Substitutions in a nanobody against a bacterial DUF6881 domain

Target, DUF6881 domain-containing protein from Bacteria: MMYIQVKWIHSLSSEPVVMYSEIDQSGWEIRKVEVYADGRMGFASSSESKGGSGLSREPLPSIAEIAADPQFEPAEINQIDFERVWSKAHG
Binder, the starting nanobody: QVQLQESGGGSVQAGGSLTLSCAASGYTSLLSRTGWFRQAPGKENEGVAAISSSSGSTTYADSVKGRFTISRDNAKDTVYLRMNSLKPEDTAIYYCASENVLVTRTGSYFYWGQGTQVTVSS

Predicted starting complex, target first:
Amino acid sequence: MMYIQVKWIHSLSSEPVVMYSEIDQSGWEIRKVEVYADGRMGFASSSESKGGSGLSREPLPSIAEIAADPQFEPAEINQIDFERVWSKAHG
Amino acid sequence: QVQLQESGGGSVQAGGSLTLSCAASGYTSLLSRTGWFRQAPGKENEGVAAISSSSGSTTYADSVKGRFTISRDNAKDTVYLRMNSLKPEDTAIYYCASENVLVTRTGSYFYWGQGTQVTVSS
């Protein structure tokens, strides 16, 4: 499993500003958390979703490919960091 | 900073053919799925066809199966809709739309072109 945080730089109030993904060895997103500028959170997995969040329908590209678009600032994170955000989103 | 530009629309008689193109520019490596949608006067926008960027798998609306073919040229960042056996009912503005792999709220298409008119006369 790989865990990433992606900061999304934009001015849209209706879109998340930070996204967290749990990614399998084949590049498929299996859990996601989305954080909005006001602190509202959405999440998704194969069994549940909230806040309009959904899993990617394609394998995610590499961190380098994501970073090529300056709107996105990706970083690898560890599982502990992801689980904290996942738990927080479930509230 | 992704822009989609449709081309290839026009007028044709029923039974004729047209091919639409959707050229993508900007940071296209994050585009995950591209589709064609259409809106006829007085009707809701309807999905026509879509193609996956990674697998090349395709989907079609029942009303166009067997007549329309969606395809993709990765080298040109271009998606095509070949429309055969056109009917007056296919008259509409056709829009290209694409998902960003990171921005996939419930299958929502995030990027949209401005549309190209297709008119099929009887």

The target sequence may be a single domain of the protein. The binder is a single-domain antibody with three variable loops, CDR1 to CDR3, and both chains are numbered sequentially from the first residue shown, not by an antibody scheme. No binding was measured here: structures and outcomes alike are the computed output of a structure prediction model.

The site on the target combines several surfaces. Strand residues V6, W8 and M19 offer a greasy patch, continued by L60, I66 and F72. A loop running from G51 to P61 offers exposed backbone, the charged pair R57 and E58, and two prolines. K32, E34 and E15 add further charge. In the starting model, CDR3 of the binder covers the greasy patch and the loop, CDR2 meets E58, and CDR1 reaches the helix residues I66 and A68 and nearby D69. This starting design is the first parent; a variant replaces it only when it is predicted to bind better.

The first variant is S54I+T104S. Next to the parent, it is predicted to bind the target worse. S54, in CDR2, hydrogen-bonds to target E58 through both its backbone and its side chain; I54 has only nonpolar contact with E58 and P59. T104, in CDR3, bonds through its side chain to K32 and to the backbone of G54, and S104 keeps only faint contact there. A likely reason is that isoleucine cannot replace the polar side chain beside a charged glutamate, though the two changes are not separated. The parent stays.

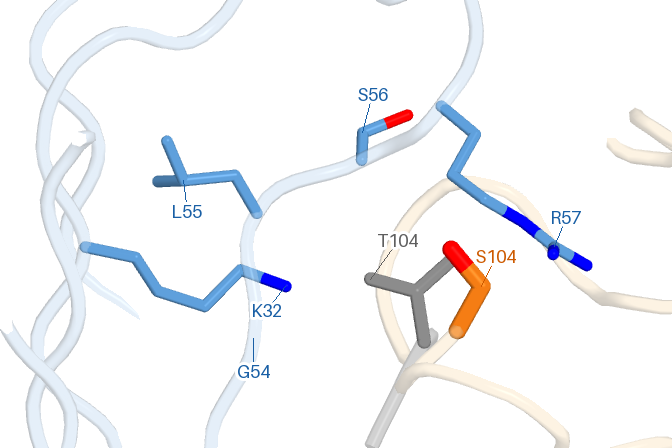
Close-up of T104S with target residues K32, G54, L55, S56 and R57; the old side chain is gray, the new one orange and the target blue. Throughout, dashed lines are the polar contacts of just the one model drawn; a bond that most other predictions lack is treated as absent in the text.

Next comes V101W+T104S. The predicted binding outcome, with the parent as the point of comparison, is a loss. V101, in CDR3, gives a backbone hydrogen bond to S56 and sits against E58, L60 and P61. W101 still rests on L60 and P61 but loses the bond and the E58 contact. S104 again gives up the threonine's hydrogen bonds, and the backbone bond from L102 to K32 disappears as well. The bulk of tryptophan may be too much for this spot, but the pairing leaves that open. The parent is unchanged.

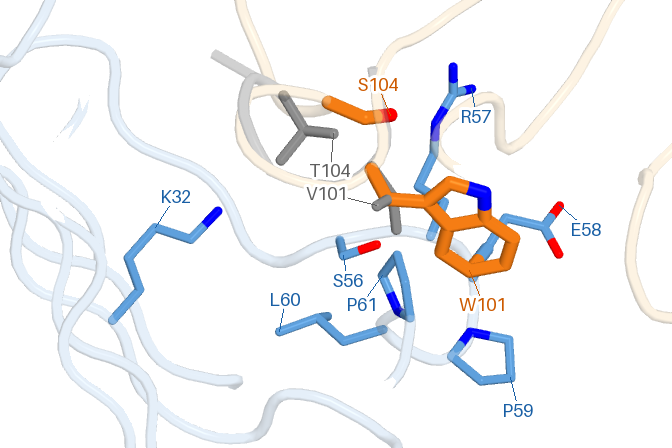
Close-up of V101W and T104S with target residues K32, S56, R57, E58, P59, L60 and P61.

S54N is tested alone. Its effect on binding, judged against the parent, is predicted to be neutral. N54 keeps the backbone bond to E58 and gains contact with P59, but the side-chain bond to E58 is gone, as is the salt bridge from binder R33 to E58. Asparagine is still small and polar, which may be why the position tolerates it. With no gain, the parent stays.

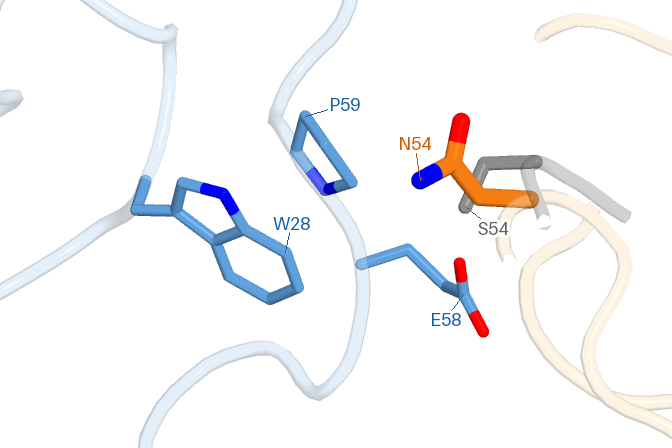
Close-up of S54N with target residues W28, E58 and P59.

Then L30F+L102I. Upon these substitutions, the complex with the target is predicted to form less readily. F30, in CDR1, keeps the contacts of L30 with I66, D69 and F72 and adds P61. I102, in CDR3, keeps its backbone bond to K32 but touches only I66, where L102 also reached M19, L60 and F72. The shrunken greasy contact at 102 is a plausible cause, although the phenylalanine cannot be ruled out. The parent is kept.

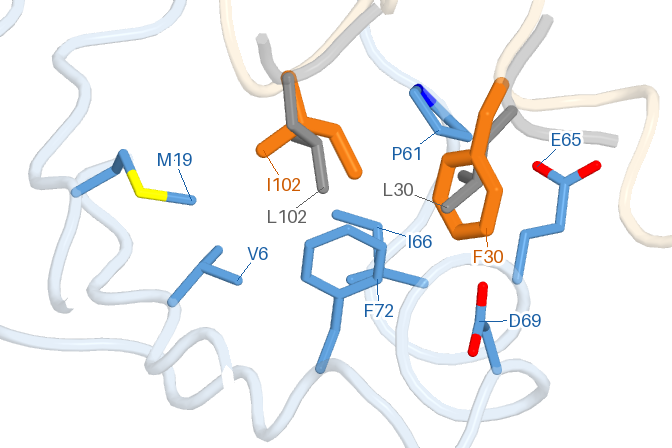
Close-up of L30F and L102I with target residues V6, M19, P61, E65, I66, D69 and F72.

S53R+F110L changes one residue in CDR2 and one in CDR3. Next to the parent, this variant is predicted to bind the target better. S53 has only slight contact with E58, while R53 makes a backbone hydrogen bond to it. L110 stays against W8 but drops the contact F110 had with E15. The R33 salt bridge with E58 is lost, so the contacts do not clearly explain the gain, and it cannot be assigned to either residue. Both substitutions carry forward, and this variant becomes the parent.

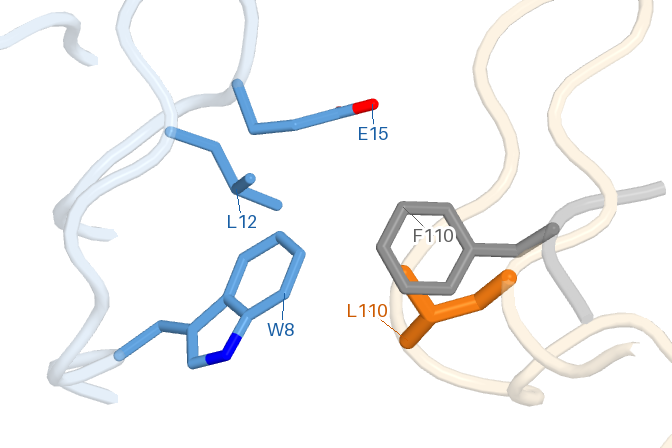
Close-up of F110L with target residues W8, L12 and E15.

E99T+N100S alters two neighbors in CDR3. The predicted binding outcome, with the new parent as the point of comparison, is a wash. E99 forms a salt bridge with target R57, and T99 has no steady contact at all. Residue 100 touches F72 only lightly before and after. Meanwhile R53 gains a salt bridge with E58, which may offset the lost one. In CDR1, Y27 trades D69 and P70 for E65, and L30 loses F72. The parent stays.

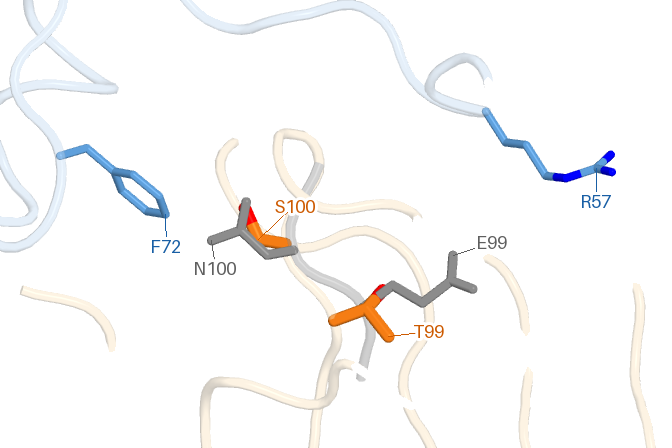
Close-up of E99T and N100S with target residues R57 and F72.

V101S+L110Q makes two greasy CDR3 positions polar. The effect on binding, judged against the parent, is predicted to be a reduction. S101 retains the backbone bond to S56 but loses the contacts with E58, L60 and P61. Q110 has only weak contact with W8 and E15, where L110 sat firmly against W8. T104 also loses its side-chain bonds to K32 and G54, keeping a backbone-to-backbone bond with G54. Polar side chains probably suit these nonpolar surfaces poorly. The parent is retained.

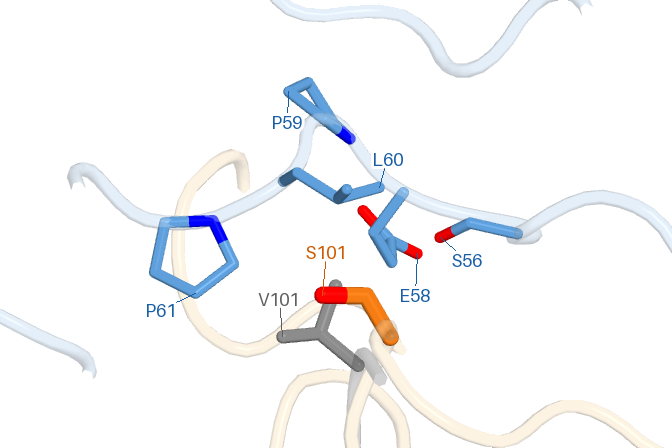
Close-up of V101S with target residues S56, E58, P59, L60 and P61.

L30P+T106S follows. Upon these substitutions, the complex is predicted to form less readily. L30 lies against I66, D69 and F72; P30 manages only light contact with P61 and E65. T106, in CDR3, shares a backbone-to-backbone hydrogen bond with G52, and S106 has no steady contact. The smaller greasy surface at 30 may contribute, but so may the lost bond at 106. The parent does not change.

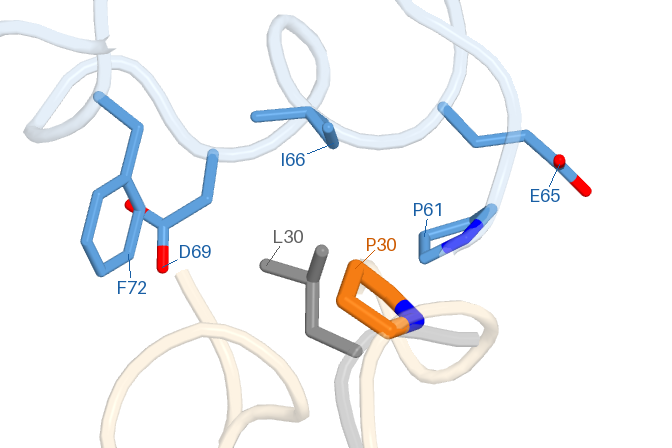
Close-up of L30P with target residues P61, E65, I66, D69 and F72.

S54R returns to CDR2, alone. Next to the parent, the variant is predicted to bind the target worse. R54 rests against E58 but has neither of the two hydrogen bonds S54 makes to it. T104 again loses its side-chain bonds to K32 and G54 for a backbone-to-backbone bond with G54. Arginine has the opposite charge to E58, yet that attraction apparently does not repay the cost of a much larger side chain. The parent stays.

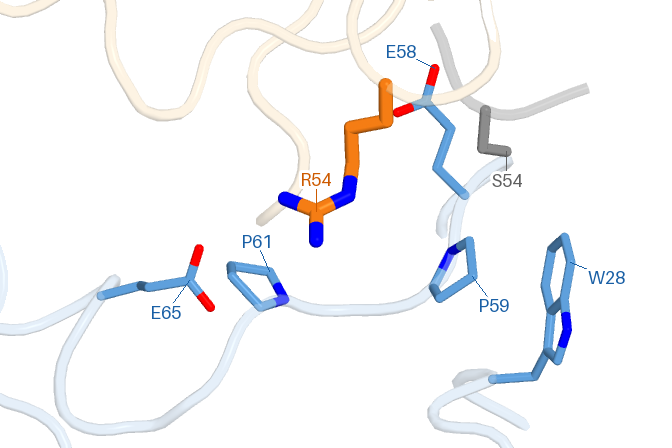
Close-up of S54R with target residues W28, E58, P59, P61 and E65.

Y27W+V101F enlarges an aromatic residue in CDR1 and a small one in CDR3. The predicted binding outcome, with the parent as the point of comparison, is a large loss. W27 keeps D69 and P70 but not A68. F101 keeps its backbone bond to S56 and touches E58, P59 and P61, but leaves L60. L102 also loses L60, and T104 loses its bonds to K32 and G54, while R33 regains a salt bridge with E58. Added bulk may disturb the neighboring contacts; which residue is responsible is unresolved. The parent is kept.

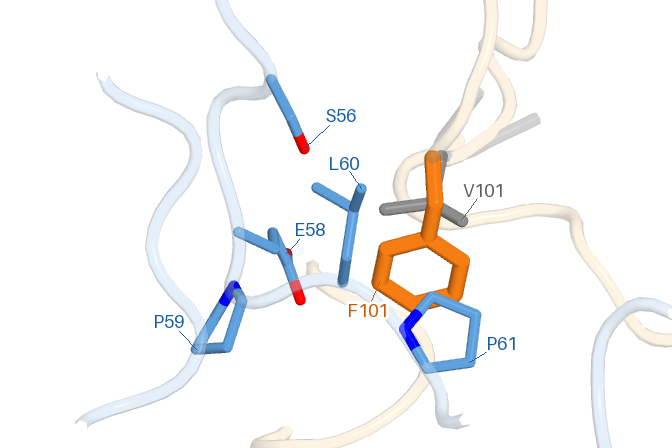
Close-up of V101F with target residues S56, E58, P59, L60 and P61.

E99Y+T104R changes two more CDR3 positions. The effect on binding, judged against the parent, is predicted to be a large reduction. Y99 exchanges the salt bridge with R57 for a hydrogen bond to E58. R104 loses the threonine's side-chain bonds to K32 and G54 and its contacts with L55 and S56, leaving a backbone-to-backbone bond with G54. The whole binder also shifts on the target. Placing arginine near the like-charged K32 is a probable problem, though the tyrosine may share the blame. The parent remains.

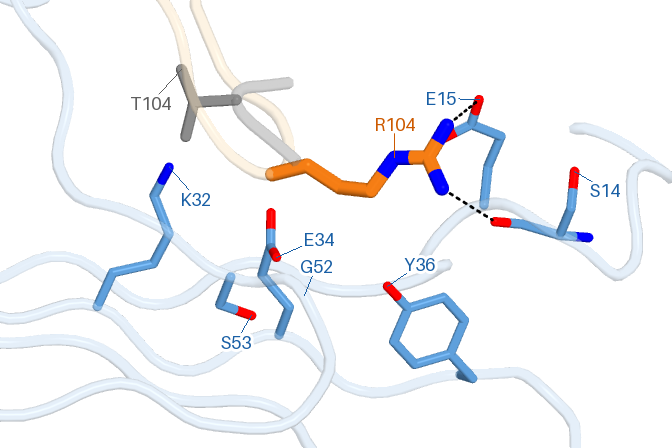
Close-up of T104R with target residues S14, E15, K32, E34, Y36, G52 and S53.

S52T+E99Q pairs a CDR2 change with a CDR3 one. Upon these substitutions, the complex is predicted to form more readily. S52 hydrogen-bonds to E58, whereas T52 sits against R57. Q99 gives up the salt bridge with R57 and finds no steady contact. Elsewhere R53 gains a salt bridge with E58 and N100 settles on F72, while CDR1 loses some contacts at Y27 and L30. The new charge pair at R53 may help, but the gain belongs to the pair of substitutions. Both carry forward in the new parent.

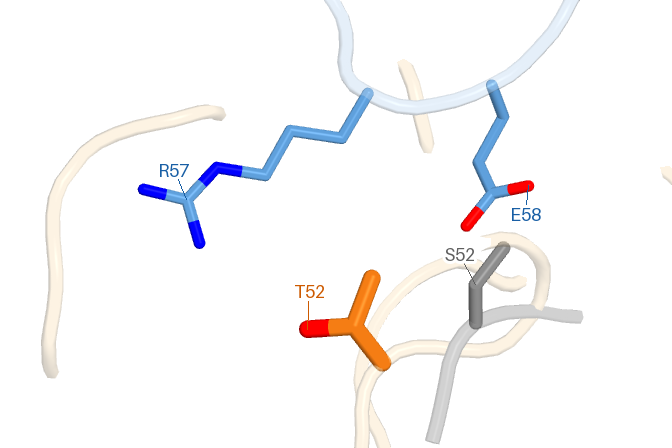
Close-up of S52T with target residues R57 and E58.

N100H is a single CDR3 substitution. Next to the parent, the variant is predicted to bind the target better. Both N100 and H100 lie against F72, but histidine brings an aromatic ring to an aromatic neighbor, which may make that contact more favorable. Y27 gains E65 and V101 gains L60, while L102 loses F72. H100 carries forward, and this variant is the new parent.

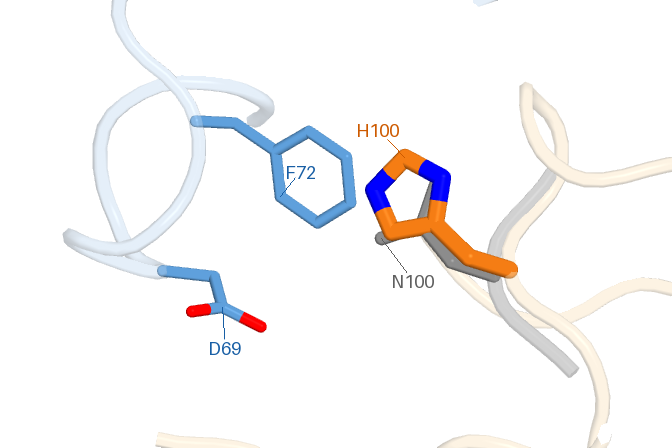
Close-up of N100H with target residues D69 and F72.

L31I+S54R touches CDR1 and CDR2. The predicted binding outcome, with the parent as the point of comparison, is a large loss. L31 has only slight contact with E58, and I31 has none that lasts. R54 keeps the backbone bond to E58 and leans on E58 and P59, but the side-chain bond is gone. R53 loses its backbone bond to E58, T52 loses R57, and R33 now lies close to the like-charged R57. Another positive charge in this crowded area may be unwelcome. The parent stays.

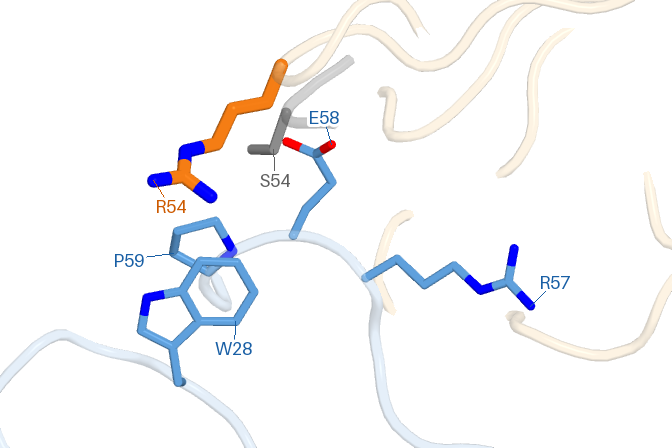
Close-up of S54R with target residues W28, R57, E58 and P59.

L102F is made alone in CDR3. The effect on binding, judged against the parent, is predicted to be a large reduction. F102 keeps the contacts of L102 with V6, M19, L60 and I66 and even adds I4, but no longer gives the backbone bond to K32. V101 loses its backbone bond to S56, and T104 its side-chain bond to the backbone of G54. The larger ring probably fits only at the expense of these polar contacts. The parent is unchanged.

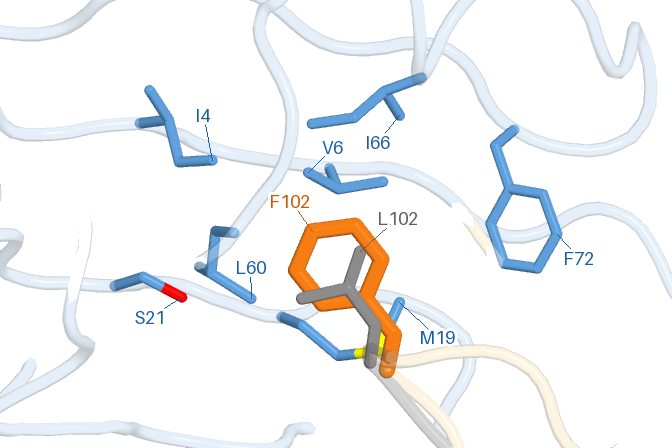
Close-up of L102F with target residues I4, V6, M19, S21, L60, I66 and F72.

V101I+S108M is again in CDR3. Upon these substitutions, the complex is predicted to form less readily. I101 still touches E58 and P61 but loses L60 and the backbone bond to S56. M108 lies against E15, to which S108 hydrogen-bonds. Replacing a polar side chain with a greasy one beside a glutamate is a likely cost, but the share of each change is unknown. The parent stands.

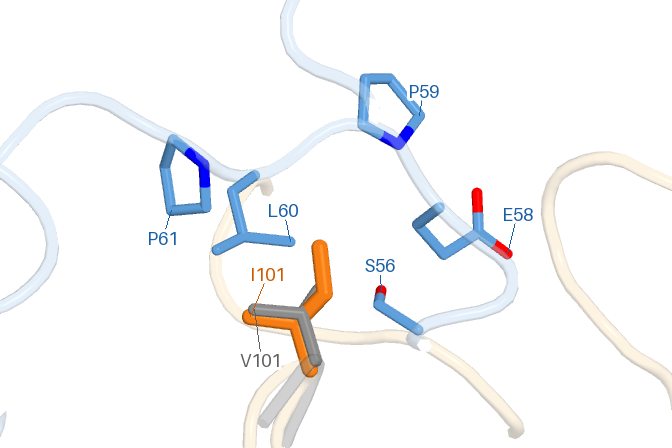
Close-up of V101I with target residues S56, E58, P59, L60 and P61.

The best design overall is therefore the N100H variant, which carries S52T, S53R, E99Q, N100H and F110L. Its predicted binding is far better than that of the starting nanobody, and its modelled interface is confident.

Final design: QVQLQESGGGSVQAGGSLTLSCAASGYTSLLSRTGWFRQAPGKENEGVAAITRSSGSTTYADSVKGRFTISRDNAKDTVYLRMNSLKPEDTAIYYCASQHVLVTRTGSYLYWGQGTQVTVSS

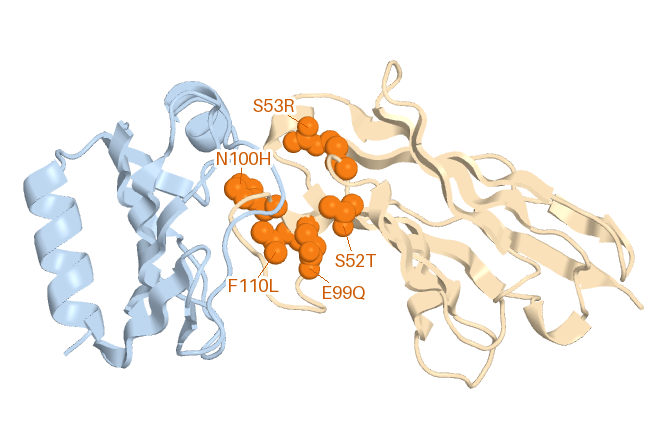
The whole final complex, with the target pale blue, the binder pale orange and the side chains that differ from the start shown as orange spheres.

What the predictions favor for this target is a compact greasy core in CDR3, ringed by polar contacts. Position 102 wants leucine: phenylalanine alone is strongly unfavorable, and isoleucine does poorly in a pair. Position 101 favors valine, since serine, isoleucine, phenylalanine and tryptophan all appear in losing pairs, though none was tested alone. Position 110 accepts leucine against W8, while glutamine there belongs to a losing pair. An aromatic histidine at 100 suits F72. Around E58, position 54 wants a small polar residue, serine or asparagine, and not arginine; yet arginine next door at 53 belongs to a winning pair. T104 is best left alone, as serine and arginine occur only in losing pairs. The salt bridge from E99 to R57 looks dispensable, because two pairs that remove it, with threonine or glutamine, do not lose. R105, modelled in salt bridges with E15 and E34, was never varied, so its importance is only an expectation.